# Nanobody replacements against a TonB C-terminal domain

The target was a TonB C-terminal domain-containing protein from Betaproteobacteria.

Target sequence: MGSPGGSVITESSASGETVDGLRGYRLAIATQARRFKRYPAQAMASGWAGSAEIRIEIDSEGRPRATTVARSSGHESLDRAALTMIEAGALRARLPESLRGKAFAVVLPVVFNLDDE

Starting nanobody, numbered sequentially like the target: QVQLQESGGGLVQAGGSLTLSCAVSGLISSILVMGWFRQAPGKEREFVAAILARSGSPYYTDSVKGRFTISRDNAKNTVFLQMNSLKPEDTAVYYCAAYVRYPGASPGDNSGTHYWGQGTQVTVSS

Predicted structure:
Amino acid sequence: MGSPGGSVITESSASGETVDGLRGYRLAIATQARRFKRYPAQAMASGWAGSAEIRIEIDSEGRPRATTVARSSGHESLDRAALTMIEAGALRARLPESLRGKAFAVVLPVVFNLDDE
Amino acid sequence: QVQLQESGGGLVQAGGSLTLSCAVSGLISSILVMGWFRQAPGKEREFVAAILARSGSPYYTDSVKGRFTISRDNAKNTVFLQMNSLKPEDTAVYYCAAYVRYPGASPGDNSGTHYWGQGTQVTVSS
């Protein structure tokens, strides 16, 4: 059951169809974001890899309000690439009807792995 | 362990071309990324180009895009850097490098270390 209060709606604070909406929207962002993933070339040559978690807040009008690094990959260039990727995906992702009119946040992982390239 | 040997450096006029080669031997299956770096006198070593071992996808620093091409010949275990439209600013010692997964690392574990060649001098005269 989601927490009442002054924060945006999240998967941990939501229930019912809102939770399903948040999960569906996270998938929609991830799907749209894939083509904007850019593994920085110098990071690649340096052997840098890891996972970043990106939090994106959506206002009640369906617009991205803030995109932040919730958990760093350990490398600034990878984190920035992840931020850019998620921002681009969020601009293209279709907002589920169950989330219309709501301010909410989702967290997405972005994985940089040399074996996947 | 991996051993790298560069060749193909030399003196060339501005606007000219050179091809650098890097012969690779040792535990080649553990290589994740091959690349070229360069170091001009008084400057830090800088990234030039990389090629992924699995996909073969090439990547470049901005100053060489459209002029340099990295490629590989897996049958000969050789990585190439084709350098066209050379400029005096390209003058440097060019190093071949490999990023190699540590022995015993699981698939998907990108922990590793670099191996470097001894370098080959490229001099571009104006």

All structures and binding outcomes here were computed, not measured.

1. L32S, in CDR1, was predicted to be severely damaging. The leucine had packed against target L114, and with serine no reliable pose emerged. That hydrophobic contact probably helped anchor the loop, so the starting design remained the baseline.

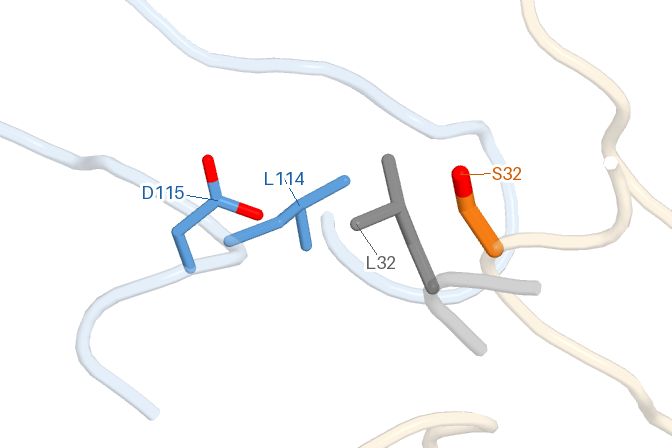
L32S near target L114 and D115, with the old side chain gray, the new one orange and target residues blue. Dashes in these pictures mark polar contacts in a single prediction; the text follows the consensus of the predictions, so the two can differ.

2. L52E+S55R+N110T gave a large predicted loss, and the complex could not be placed with confidence. In CDR2, L52 had contacted target M44 and E117, and S55 the E117 backbone. In CDR3, N110 had hydrogen-bonded to target D115 and the L114 backbone. Charge repulsion from E117 or threonine's shorter reach could have contributed.

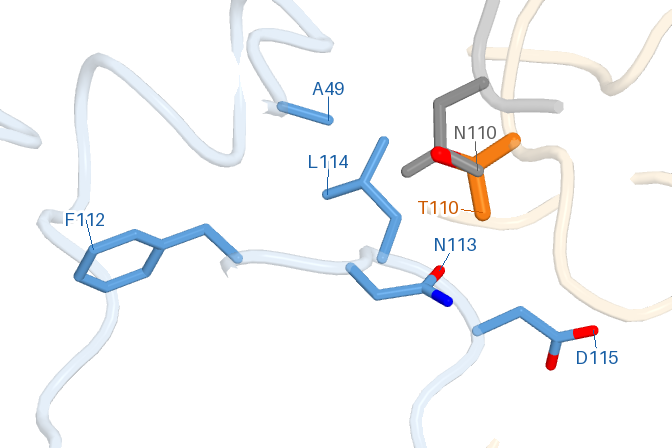
N110T with target A49 and F112 through D115.

3. L52S alone was predicted to be advantageous and became the baseline. Serine gave up the packing on target M44 but stayed against E117. Binder A50 now met target A45, and binder Y59 hydrogen-bonded to E117, suggesting that the smaller side chain let its neighbours settle closer.

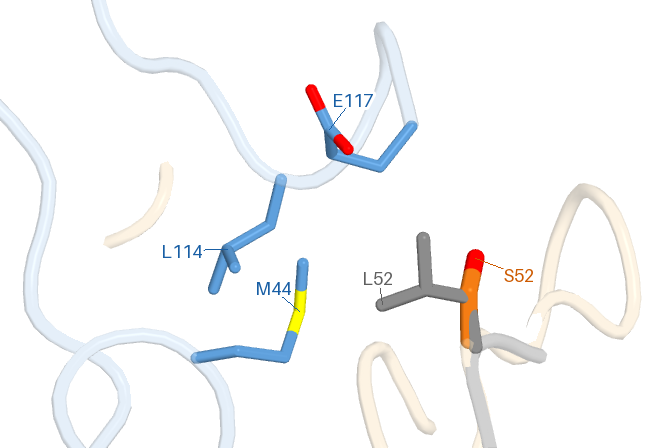
L52S with target M44, L114 and E117.

4. V33S+Y59G+G108Y raised predicted affinity and was carried forward. Valine 33 had packed on target M44 and L114; serine kept M44 and added a hydrogen bond to its backbone. Glycine 59 surrendered nearly all the tyrosine's contacts with target A41, M44 and E117. In CDR3, Y108 kept a backbone hydrogen bond to target N113 and traded the one to D115 for packing. The gain belonged to the set as a whole.

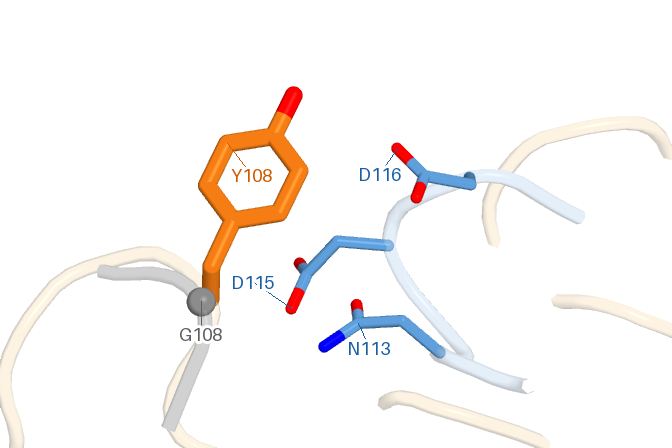
G108Y with target N113, D115 and D116.

5. S52T+R54N+D109A was predicted to weaken binding. Threonine contacted target M44 and E117 more closely, but asparagine lost the arginine's salt bridge to D115, and position 109 remained peripheral. Binder S33 also lost its packing on M44, and Y108 its hold on target N113 and D115, so the cost may have been indirect.

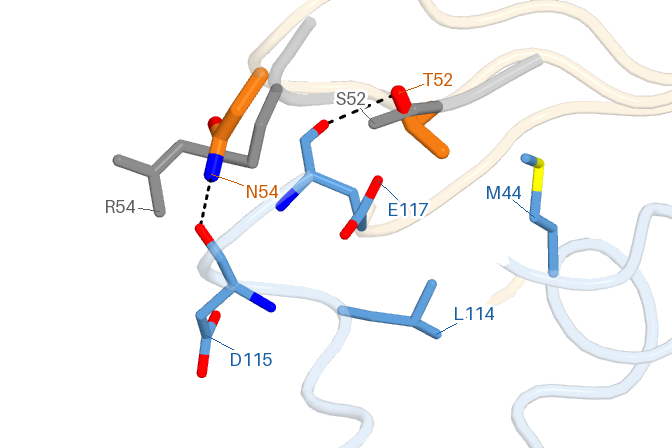
R54N and S52T with target M44, L114, D115 and E117.

6. With L32P+S55R+G59S, predicted affinity was far lower, and no dependable pose remained. Proline replaced the leucine that had rested on target L114, and arginine the serine bonded to the E117 backbone, while G59 had only grazed target A41. Given step 1, losing the leucine may have been enough.

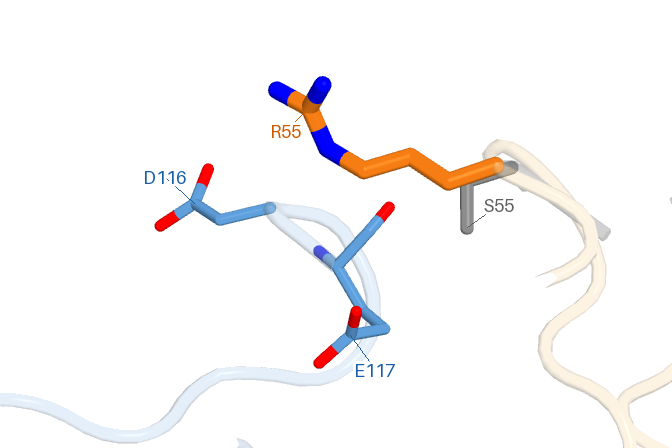
S55R near target D116 and E117, with the variant laid onto the earlier design's pose.

7. S33T+S55Y+Y99W was expected to be a much weaker binder. Yet T33 retained the serine's contacts with target M44, Y55 still bonded to the E117 backbone, and W99 in CDR3 packed on target G47 and L114 as tyrosine had. Binder R54 lost its salt bridge to D115, but the contacts did not account for so large a drop.

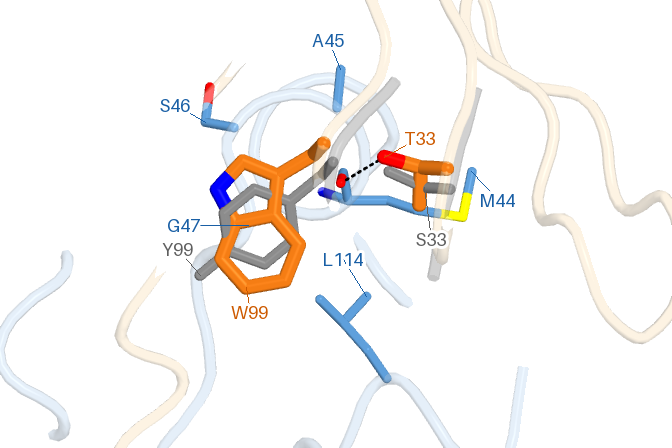
Y99W and S33T with target M44 through G47 and L114.

8. R54N+S55N+H114S was predicted to be tolerated, without displacing the baseline. Position 54 left target D115 for E117, and binder residue 114, in CDR3, lost its contacts with target A45 and S46. Closer engagement of E117 by N55 and S52 may have compensated. The arginine's salt bridge appeared dispensable.

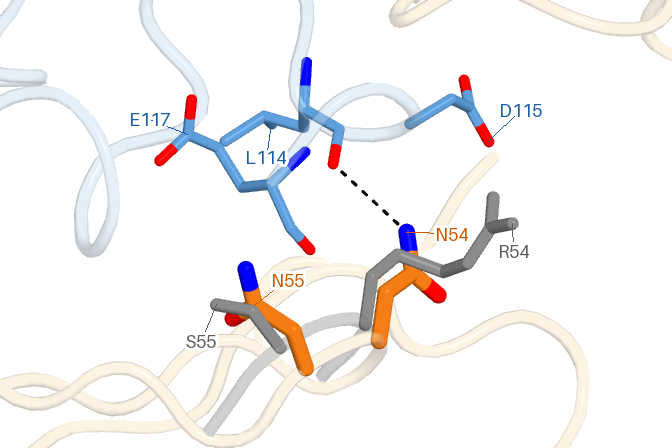
R54N and S55N with target L114, D115 and E117.

9. Y108H+D109K+N110L, all in CDR3, was predicted to weaken binding greatly. Histidine lost the tyrosine's contacts with target N113 and D115, and K109 made no lasting contact. Leucine packed on target G47, A49 and L114 but could not supply asparagine's side-chain hydrogen bonds. Packing seemed a poor substitute for these polar contacts.

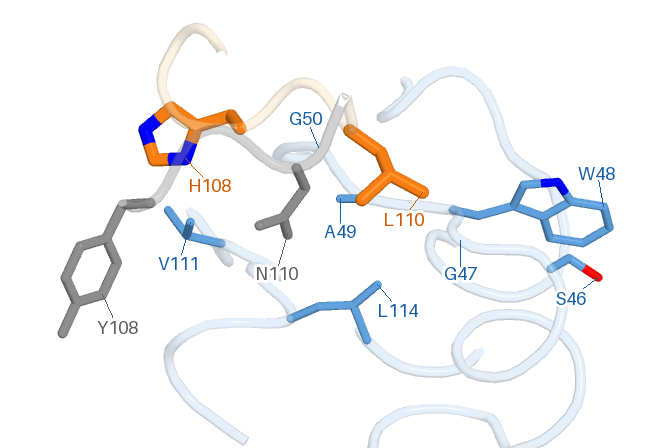
N110L and Y108H with target S46 through G50, V111 and L114.

10. A50V+R54H, both in CDR2, brought a predicted gain and became the baseline. Alanine had reached only target A45, whereas valine covered A41, M44 and A45, a nonpolar helix face suited to its branched side chain. Histidine exchanged the arginine's D115 contacts for packing on target E117, and binder S52 gained a bond to the E117 backbone. Better helix coverage was a plausible cause, though neither replacement was tried alone.

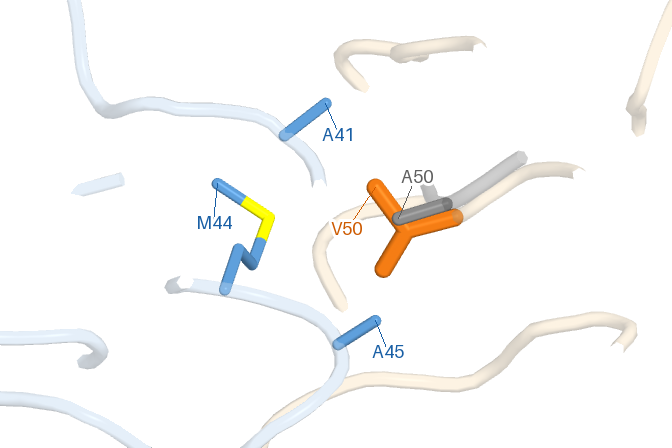
A50V with target A41, M44 and A45.

11. G59Y, restoring the original CDR2 tyrosine, lowered predicted affinity. Where glycine had hardly reached the target, the ring packed on Y39, A41 and M44 and hydrogen-bonded to E117. However, binder V50 lost target A41, S55 its main-chain pairing with E117, and N110 its bond to target N113. The bulk apparently displaced more useful contacts.

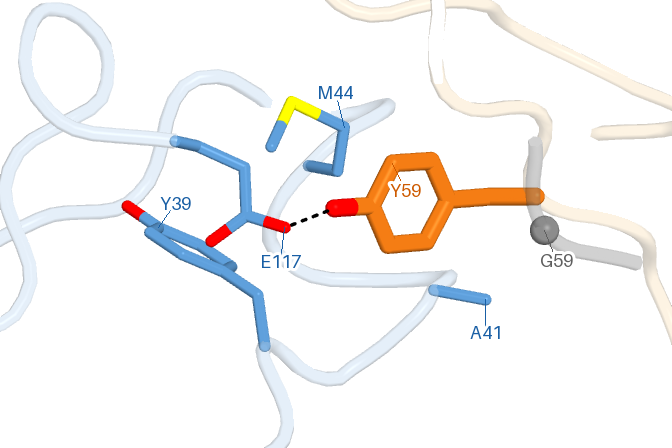
G59Y with target Y39, A41, M44 and E117.

12. L32I+R101Y produced a large predicted loss and left the binding pose unresolved. Isoleucine altered the shape of the side chain that had met target L114, while tyrosine removed the charge behind a CDR3 salt bridge to target D115. Either could have been responsible.

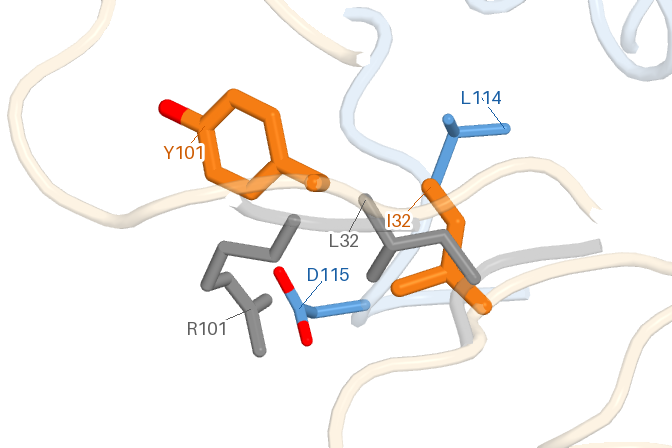
R101Y and L32I near target L114 and D115, with the variant laid onto the earlier design's pose.

13. L32N+S33A+I51L was predicted to be highly damaging. N32 still touched target L114 and added a hydrogen bond to D115, but a polar amide probably made a poorer partner for leucine. A33 lost the serine's bond to the target M44 backbone, and position 51 in CDR2 stayed marginal. Binder Y108 also let go of target N113 and D115.

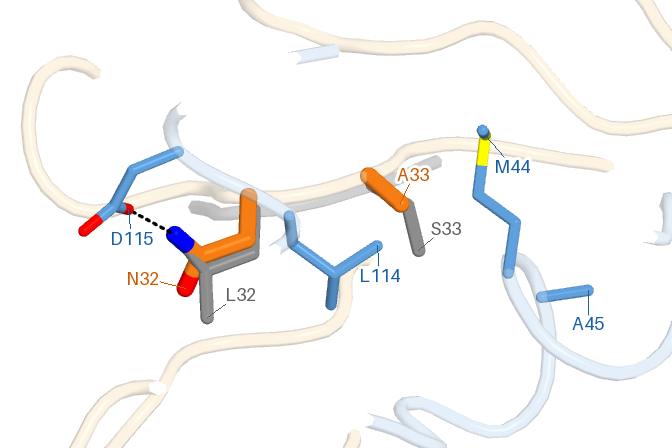
L32N and S33A with target M44, A45, L114 and D115.

14. H54K+Y108R+D109K was expected to be a weaker binder. K54 kept the packing on target E117 and added a bond to the D115 backbone. However, R108 lost the tyrosine's contacts with target N113 and D115, K109 found no stable partner, and binder N110 lost its bond to D115. Extra positive charge formed no new salt bridge, despite the acidic target tail.

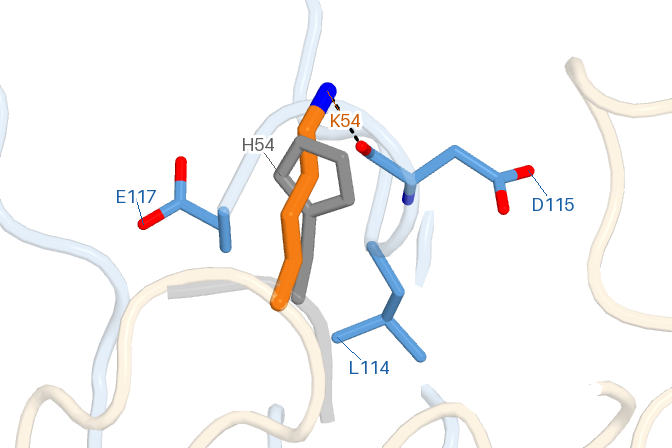
H54K with target L114, D115 and E117.

15. For S52K+S55D+G59S, predicted affinity fell sharply, and no trustworthy pose was obtained. Binder S52 and S55 had both bonded to the target E117 backbone, with G59 at the margin. Lysine may have been too long for its site, and aspartate repelled by the acidic tail.

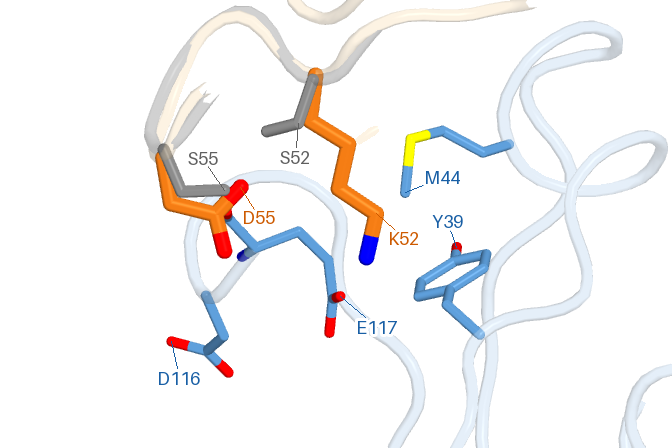
S52K and S55D near target Y39, M44, D116 and E117, with the variant laid onto the earlier design's pose.

16. I51V+S52D+Y108D led to a large predicted loss, with no well-defined complex. Binder I51 had scarcely contacted the target, but S52 had lain against E117 and Y108 against D115. Carboxylates at those positions would probably repel both target residues.

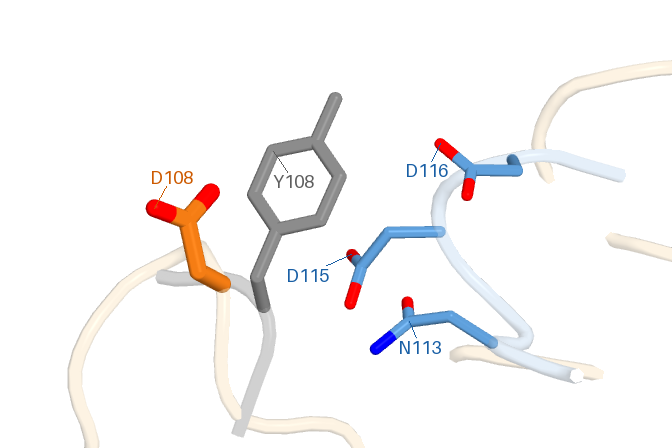
Y108D near target N113, D115 and D116, with the variant laid onto the earlier design's pose.

17. S55Y alone was predicted to be neutral, and the baseline stood. Tyrosine kept the main-chain pairing with target E117 and packed on D116 and E117, perhaps offsetting the loss of serine's side-chain bond and of binder H54's packing. This pointed toward S33T or Y99W as the problem in step 7, although the baseline had since changed.

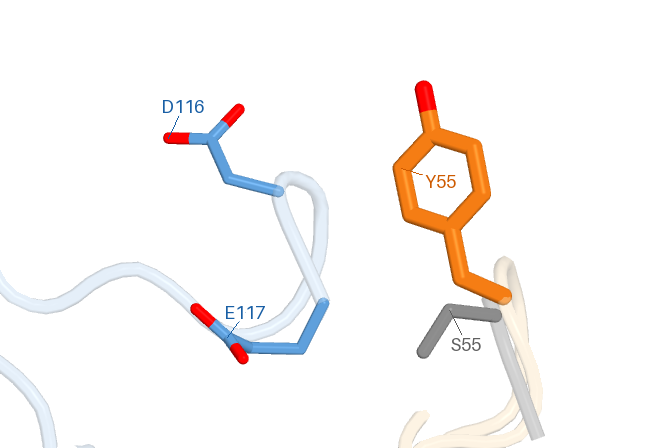
S55Y with target D116 and E117.

18. Y99G+Y108E+N110S was predicted to weaken binding severely. Glycine removed the ring that had packed on target G47 and L114, and the pose shifted. E108 paired with target R71 and the S110 backbone with target H75, abandoning the contacts around N113 to D115. The original CDR3 contacts had probably held the nanobody in register.

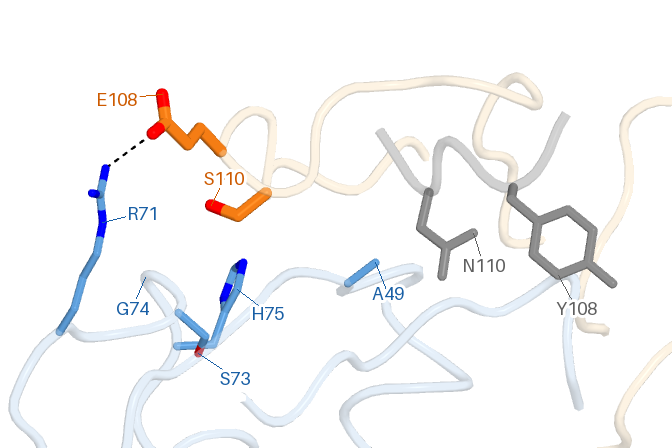
N110S and Y108E with target A49, R71 and S73 through H75, with the old binder laid onto the new pose.

The best design came from step 10 and carried V33S+A50V+L52S+R54H+Y59G+G108Y. It had a confidently modelled interface and far higher predicted affinity than the start.

Final sequence: QVQLQESGGGLVQAGGSLTLSCAVSGLISSILSMGWFRQAPGKEREFVAVISAHSGSPGYTDSVKGRFTISRDNAKNTVFLQMNSLKPEDTAVYYCAAYVRYPGASPYDNSGTHYWGQGTQVTVSS

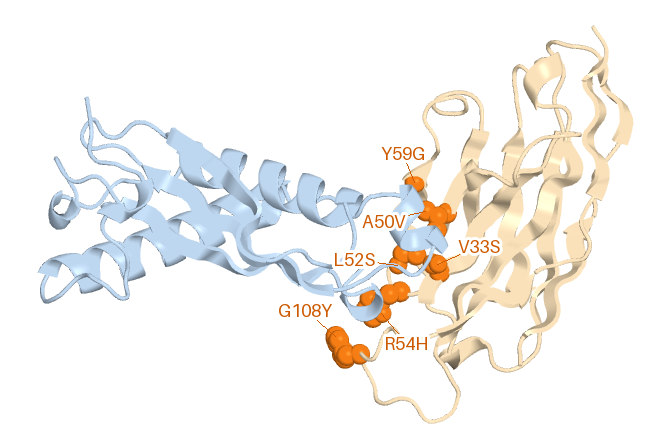
The final complex, with the target pale blue, the binder pale orange and side chains that differ from the start as orange spheres.

The predictions favored a binder that gripped both the target's A41 to S46 helix and its N113 to E117 tail. On the helix, they favored nonpolar cover from binder V50 and the unvaried framework residues F37 and F47, a hydrogen bond from S33, and glycine rather than tyrosine at 59. Target L114 was best served by binder L32 and Y99. Along the tail, the preferred arrangement had R101 pairing with target D115, N110 donating hydrogen bonds, Y108 packing alongside, and a small, neutral serine at 52. Positions 54 and 55 were more permissive, with histidine or asparagine accommodated at 54 and serine, asparagine or tyrosine at 55.

The predictions argued against losing L32, and, on evidence from combined replacements only, against changing Y99, R101 or N110 or placing either charge at 52, 55 or 108.